# Side-chain changes in a minibinder against a plant methionine sulfoxide reductase

The target was peptide-methionine (R)-S-oxide reductase from a flowering plant (Mesangiospermae): MGSSASSPETSGGGTLLSEEELRKRLTREQYYVTRQKGTERAFTGEYWNSKTKGTYHCVCCDTPLFESSTKFDSGTGWPSYYQPIGTSVKSKLDSSIVFMPRTEVLCAVCDAHLGHVFDDGPPPTGNRYCINSAALKLKVAESGA

The starting design was a 72-residue minibinder: QTLKEVVEEFLEDLKENAGGMVSKKQFENARKAFEKALKSGKSAAMIKQMMKLLQKHFNLDVSKYLEFLKNQ

The site consisted largely of loops. Binder helices 2 and 3 surrounded the target loop bearing Ile97, Phe99 and Met100. Nearby, a binder loop placed Met21 against target Thr39, Trp78 and Cys130, and used its backbone to hydrogen-bond to target Arg102 and Arg128, both in strands.

All structures and effects on binding described here were computed rather than measured. Each mutant was made from the running best, initially the starting design, and every change was to the binder.

## 1. Ser23Ile

Ser23Ile loosened the binder's predicted hold on the target. This loop serine had only grazed target Phe118, Asp120 and Arg128, whereas isoleucine rested against the first two. Placing a hydrocarbon beside a charged aspartate may have outweighed the added packing.

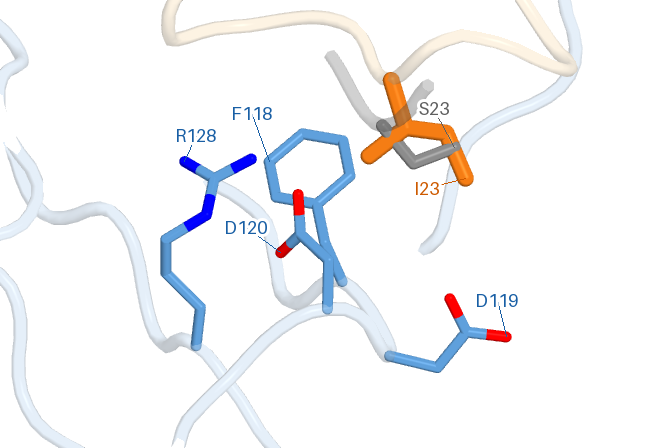
Ser23Ile near target Phe118, Asp120 and Arg128, with the old side chain gray, the new one orange and target residues blue. In every panel, a dashed line is a polar contact in that particular model; the text goes by what most predictions agree on, which may be fewer bonds.

## 2. Val22Trp and Ser23Trp

For modelled binding, Val22Trp with Ser23Trp was detrimental. Val22 had touched target Met100 and hydrogen-bonded through its backbone to target Arg128. Neither tryptophan could be placed reliably, so crowding of the loop is only a possible explanation.

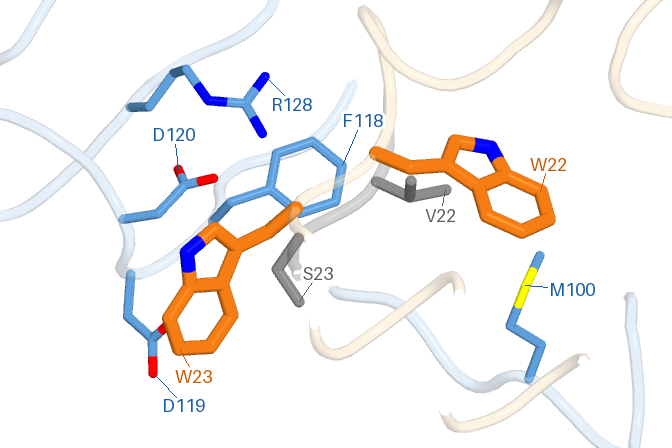
Val22Trp and Ser23Trp near target Met100, Phe118 and Arg128.

## 3. Ala30Tyr

Introducing Ala30Tyr sharply lowered predicted affinity. The helix 2 alanine had lain against target Phe99. The tyrosine's position was uncertain, but a space suited to a methyl group probably could not admit a ring.

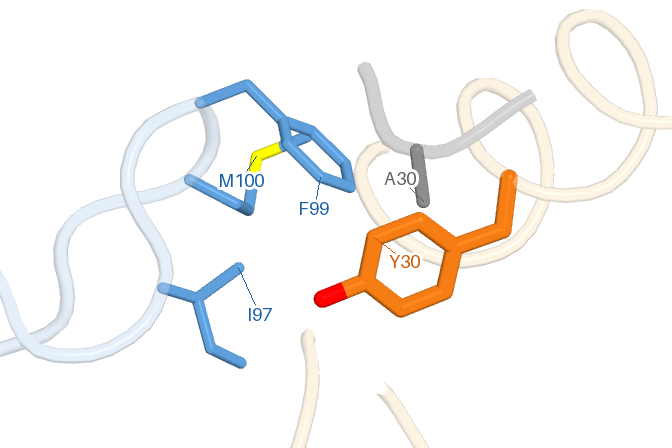
Ala30Tyr near target Ile97, Phe99 and Met100.

## 4. Met51Ile and Leu54Ala

The Met51Ile, Leu54Ala mutant was computed to bind more weakly than the running best. In helix 3, position 51 made no lasting target contact with either residue, while shortening Leu54 removed its packing against target Ile97 and Phe99. That loss was the likelier cause, although it was not isolated.

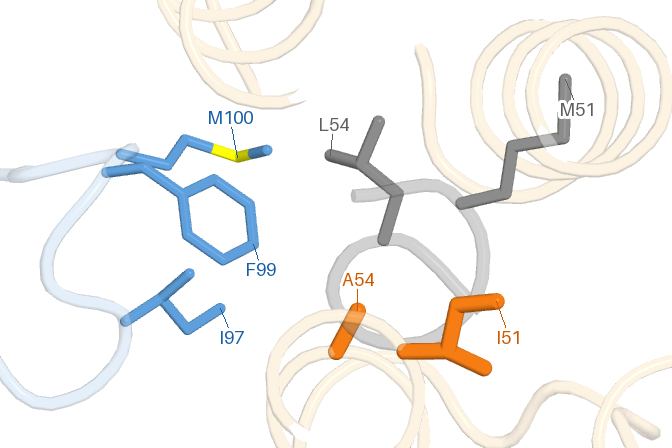
Met51Ile and Leu54Ala near target Ile97, Phe99 and Met100.

## 5. Gly20Pro

With Gly20Pro, expected binding was about level with the running best. Proline preserved the loop's backbone hydrogen bond to target Arg128 and added packing against target Thr76 and Trp78. The extra contacts brought no evident benefit, and glycine was retained.

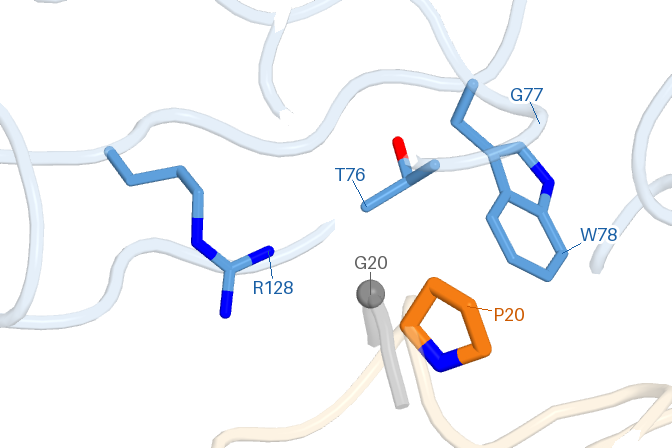
Gly20Pro near target Thr76, Trp78 and Arg128.

## 6. Leu54Ile and His57Leu

Leu54Ile with His57Leu left the modelled hold looser. Residue 54 traded target Ile97 for Met100, while residue 57 kept target Ile97 and added Ser96. Binder Ala30 also replaced Gln26 against target Met100, suggesting that the helices had settled less favorably.

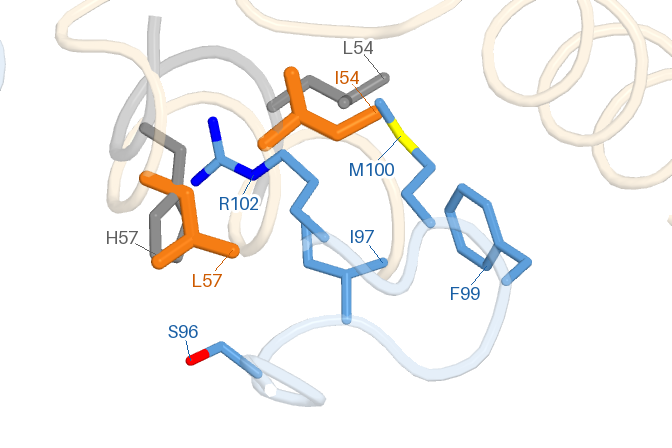
Leu54Ile and His57Leu near target Ser96, Ile97, Phe99 and Met100.

## 7. Asn17Ile

As far as predicted binding went, Asn17Ile was essentially neutral, and it was not kept. Both side chains merely brushed target Ala42 and Trp78 from helix 1, consistent with a peripheral position where polarity mattered little.

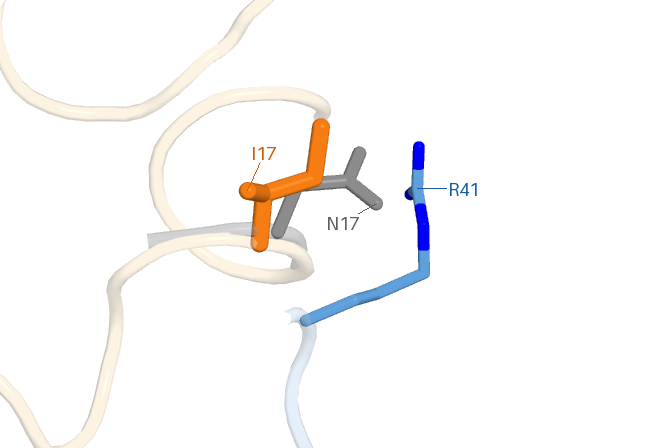
Asn17Ile near target Arg41, with the old binder superimposed on the new pose.

## 8. Ser23Ile and Leu54Met

Introducing Ser23Ile and Leu54Met lowered computed affinity. Ile23 again met target Phe118 and Asp120, while Met54 kept target Phe99 but exchanged Ile97 for Met100. Since Ser23Ile had been unfavorable alone, the methionine's own effect remained unresolved.

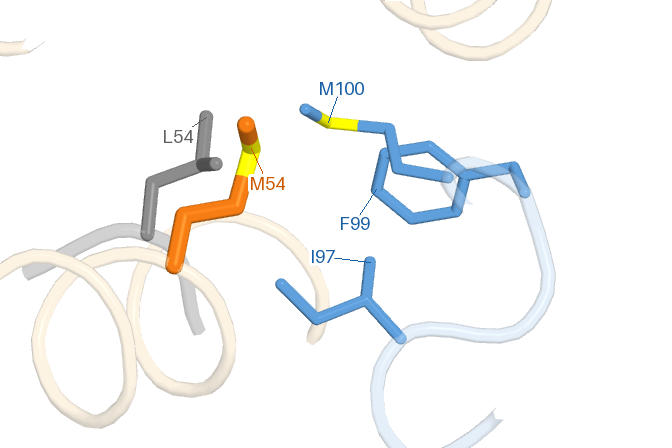
Leu54Met near target Ile97, Phe99 and Met100.

## 9. Leu54Phe and Phe58Leu

The Leu54Phe, Phe58Leu mutant was predicted to bind more strongly and became the running best. Phe54 spanned target Ile97, Phe99 and Met100, where leucine had reached only the first two. Leu58 retained target Ile97 but gave up Met100 and Arg102, and binder His57 gained contact with target Ser96.

In effect, the aromatic ring moved one turn along helix 3. It may have fitted the hydrophobic target loop better there, with the smaller Leu58 making room, but neither change was tested alone.

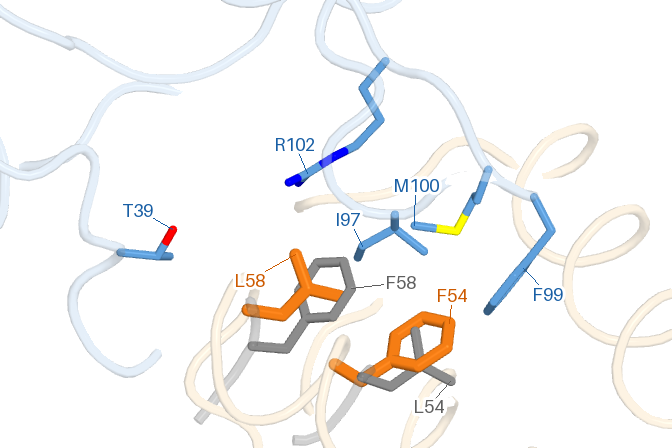
Leu54Phe and Phe58Leu near target Ile97, Phe99, Met100 and Arg102.

## 10. Phe54Tyr

With Phe54Tyr, expected binding was far looser than in the new running best. Phenylalanine had contacted three nonpolar target side chains, whereas tyrosine had no dependable placement. Its hydroxyl may have lacked either space or a hydrogen-bonding partner.

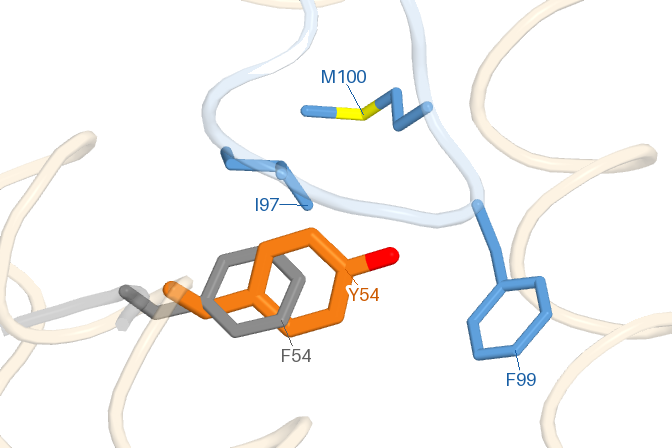
Phe54Tyr near target Ile97, Phe99 and Met100.

## 11. Val22Ile and Ala33Gly

Val22Ile with Ala33Gly slackened the predicted hold. Ile22 still touched target Met100, but glycine in helix 2 lost alanine's contact with target Phe99, a plausible source of the decline. Binder Gln26 and Phe54 also parted from target Phe118 and Ile97, respectively, although binder His57 gained a hydrogen bond to the backbone of target Ser96.

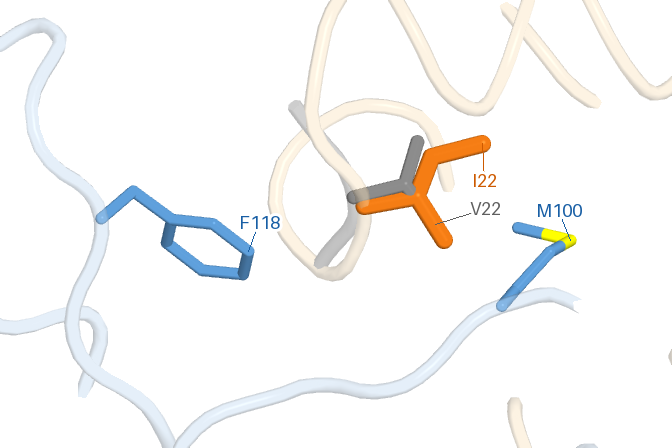
Val22Ile near target Met100 and Phe118.

## 12. Met21Val and Asn59Glu

For computed binding, Met21Val with Asn59Glu was severely detrimental. The short, branched valine kept only target Trp78, losing Thr39, Cys130 and the hydrogen bond to Arg102. Loop residue 59 exchanged its contacts with target Thr39 and Arg41 for a hydrogen bond to target Tyr32. Either disruption could have contributed.

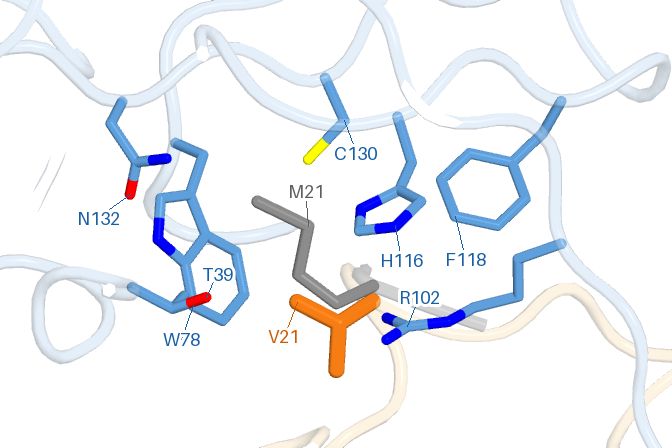
Met21Val near target Thr39, Trp78, Arg102 and Cys130.

## 13. Asn17Gln and Val22Ile

Introducing Asn17Gln and Val22Ile left predicted affinity about the same, and neither was carried forward. Gln17 stayed at the margin of the site, and Ile22 met target Met100 as valine had. This tolerance pointed to Ala33Gly as the liability in mutant 11.

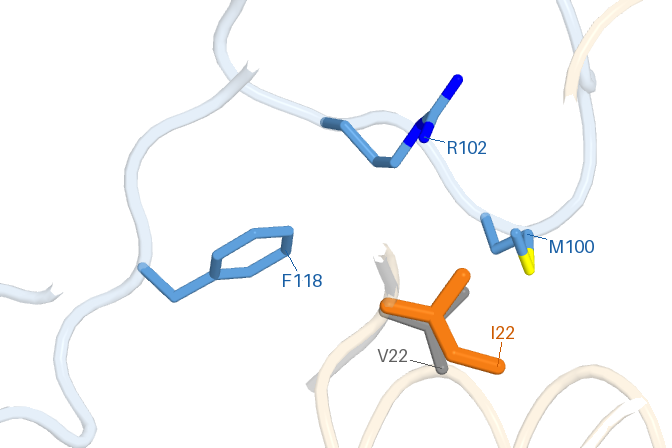
Val22Ile near target Met100, Arg102 and Phe118.

## 14. Met21Arg

The Met21Arg mutant was modelled as a weaker binder than the running best. Arginine retained methionine's contacts and added hydrogen bonds to target Asn132 and the backbone of target Cys130. Contacts alone therefore did not explain the result; burying a charge may have cost more than those bonds repaid.

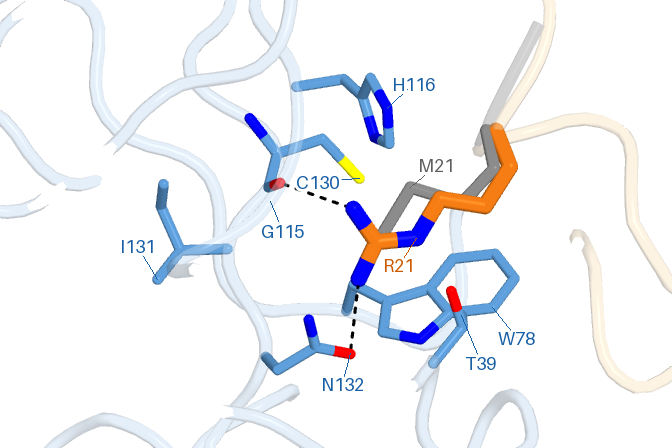
Met21Arg near target Thr39, Trp78, Cys130 and Asn132.

## 15. Phe54Trp and Leu58Tyr

With Phe54Trp and Leu58Tyr, expected binding fell far below the running best. Both former residues had lain against target Ile97, and neither replacement could be positioned with confidence. Two enlarged side chains one turn apart may have overfilled the space.

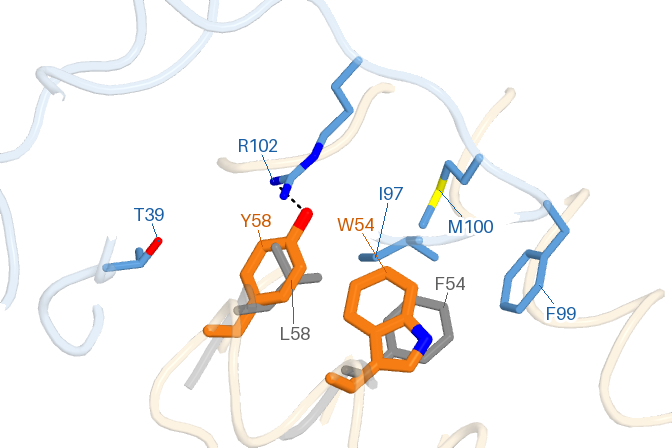
Phe54Trp and Leu58Tyr near target Ile97, Phe99 and Met100.

## 16. Leu53Ile and Asp61Glu

Leu53Ile with Asp61Glu left the computed hold much looser. Residue 53 still met target Ile97, and loop residue 61 still skimmed target Arg41. Binder Gln26 lost target Phe118 and binder Phe54 lost target Ile97, but these shifts did not readily explain so large an effect.

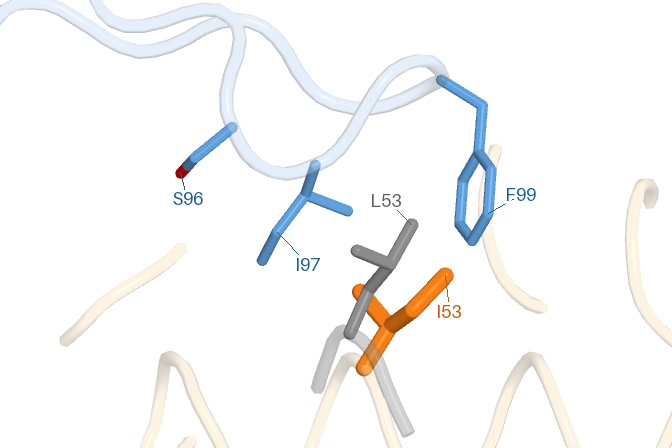
Leu53Ile near target Ser96, Ile97 and Phe99.

## 17. Met50Phe and Leu53Glu

In terms of predicted binding, Met50Phe with Leu53Glu was harmful. Phe50 preserved methionine's contact with target Phe99, but Glu53 scarcely reached target Ile97, which leucine had packed against. A carboxylate probably suited that nonpolar surface poorly, although the two helix 3 changes were not separated.

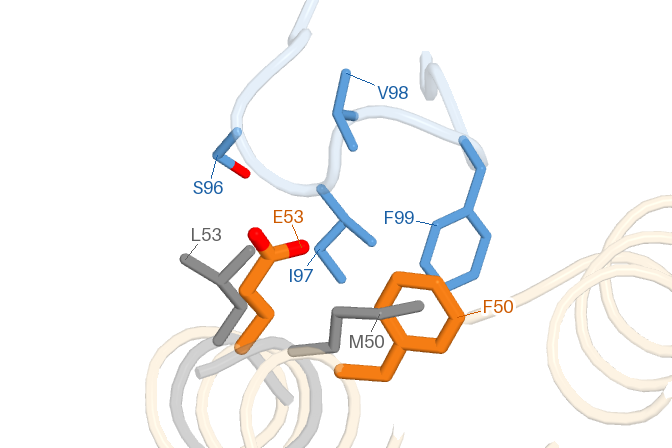
Met50Phe and Leu53Glu near target Ser96, Ile97 and Phe99.

## 18. Gln26Asn

Introducing Gln26Asn raised predicted affinity, giving a new running best. The shorter amide in helix 2 still touched target Met100 and hydrogen-bonded to the backbone of target Pro101, but released target Phe118. Binder Ser23 now packed against that ring, and binder Asn29 gained a hydrogen bond to the backbone of target Phe99. Removing one methylene apparently let these neighbors sit closer.

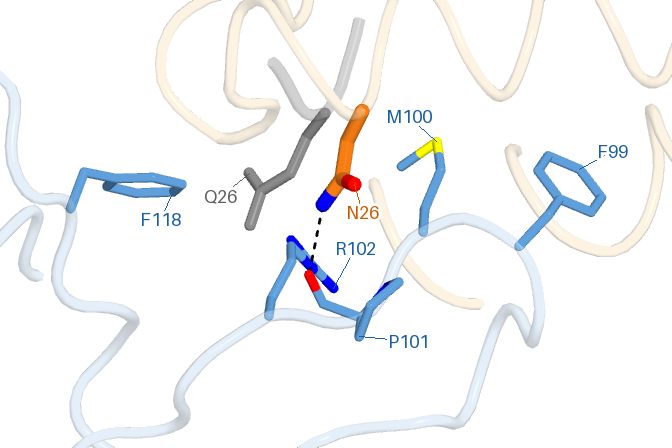
Gln26Asn near target Phe99, Met100, Pro101 and Phe118.

## 19. Ala33Gly

The Ala33Gly mutant was computed to bind more weakly than the running best. Contact with target Phe99 disappeared again, this time without an accompanying change. The methyl group probably supplied useful packing, and glycine may also have destabilized helix 2.

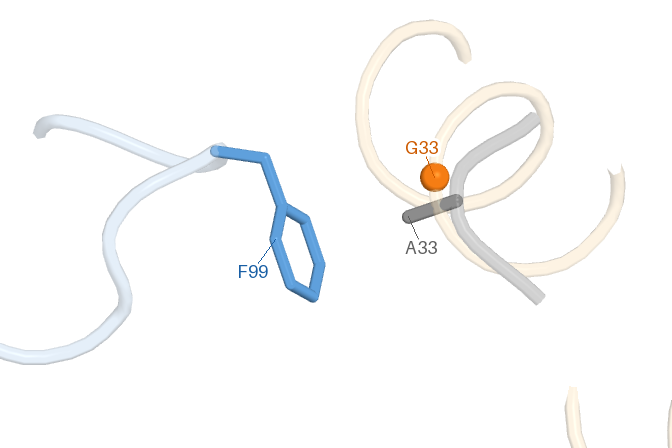
Ala33Gly near target Phe99.

## The final design and the target's preferences

The best design carried Gln26Asn, Leu54Phe and Phe58Leu, and was predicted to bind far better than the start, with a confidently modelled interface.

Its sequence was: QTLKEVVEEFLEDLKENAGGMVSKKNFENARKAFEKALKSGKSAAMIKQMMKLFQKHLNLDVSKYLEFLKNQ

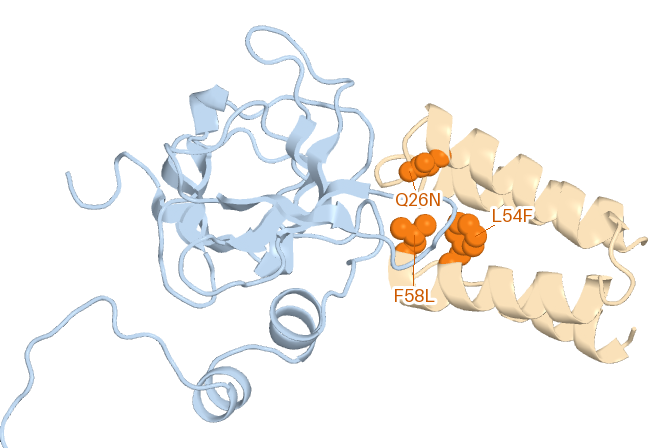
The final complex, with the target pale blue, the binder pale orange and side chains differing from the start as orange spheres.

The predictions favored a closely fitted nonpolar surface around target Ile97, Phe99 and Met100. On the binder, this meant phenylalanine at 54 paired with leucine at 58, alanines at 30 and 33, and hydrophobic residues at 22, 50 and 53. Methionine at 21 provided a long, uncharged anchor beside target Trp78 and Cys130. Around these, the preferred design had a small serine at 23 and a short amide at 26, with binder Asn26, Asn29 and Asn59 hydrogen-bonding to the target backbone.

The predictions disfavored isoleucine at 23, tyrosine at 30 or 54, glycine at 33 and arginine at 21. Paired changes also cautioned, less conclusively, against shortening 21 or 54, placing tryptophan at 22, 23 or 54, and replacing Leu53. Added bulk or extra contacts did not by themselves improve predicted binding; matching each side chain's size and polarity to its surroundings appeared to matter more.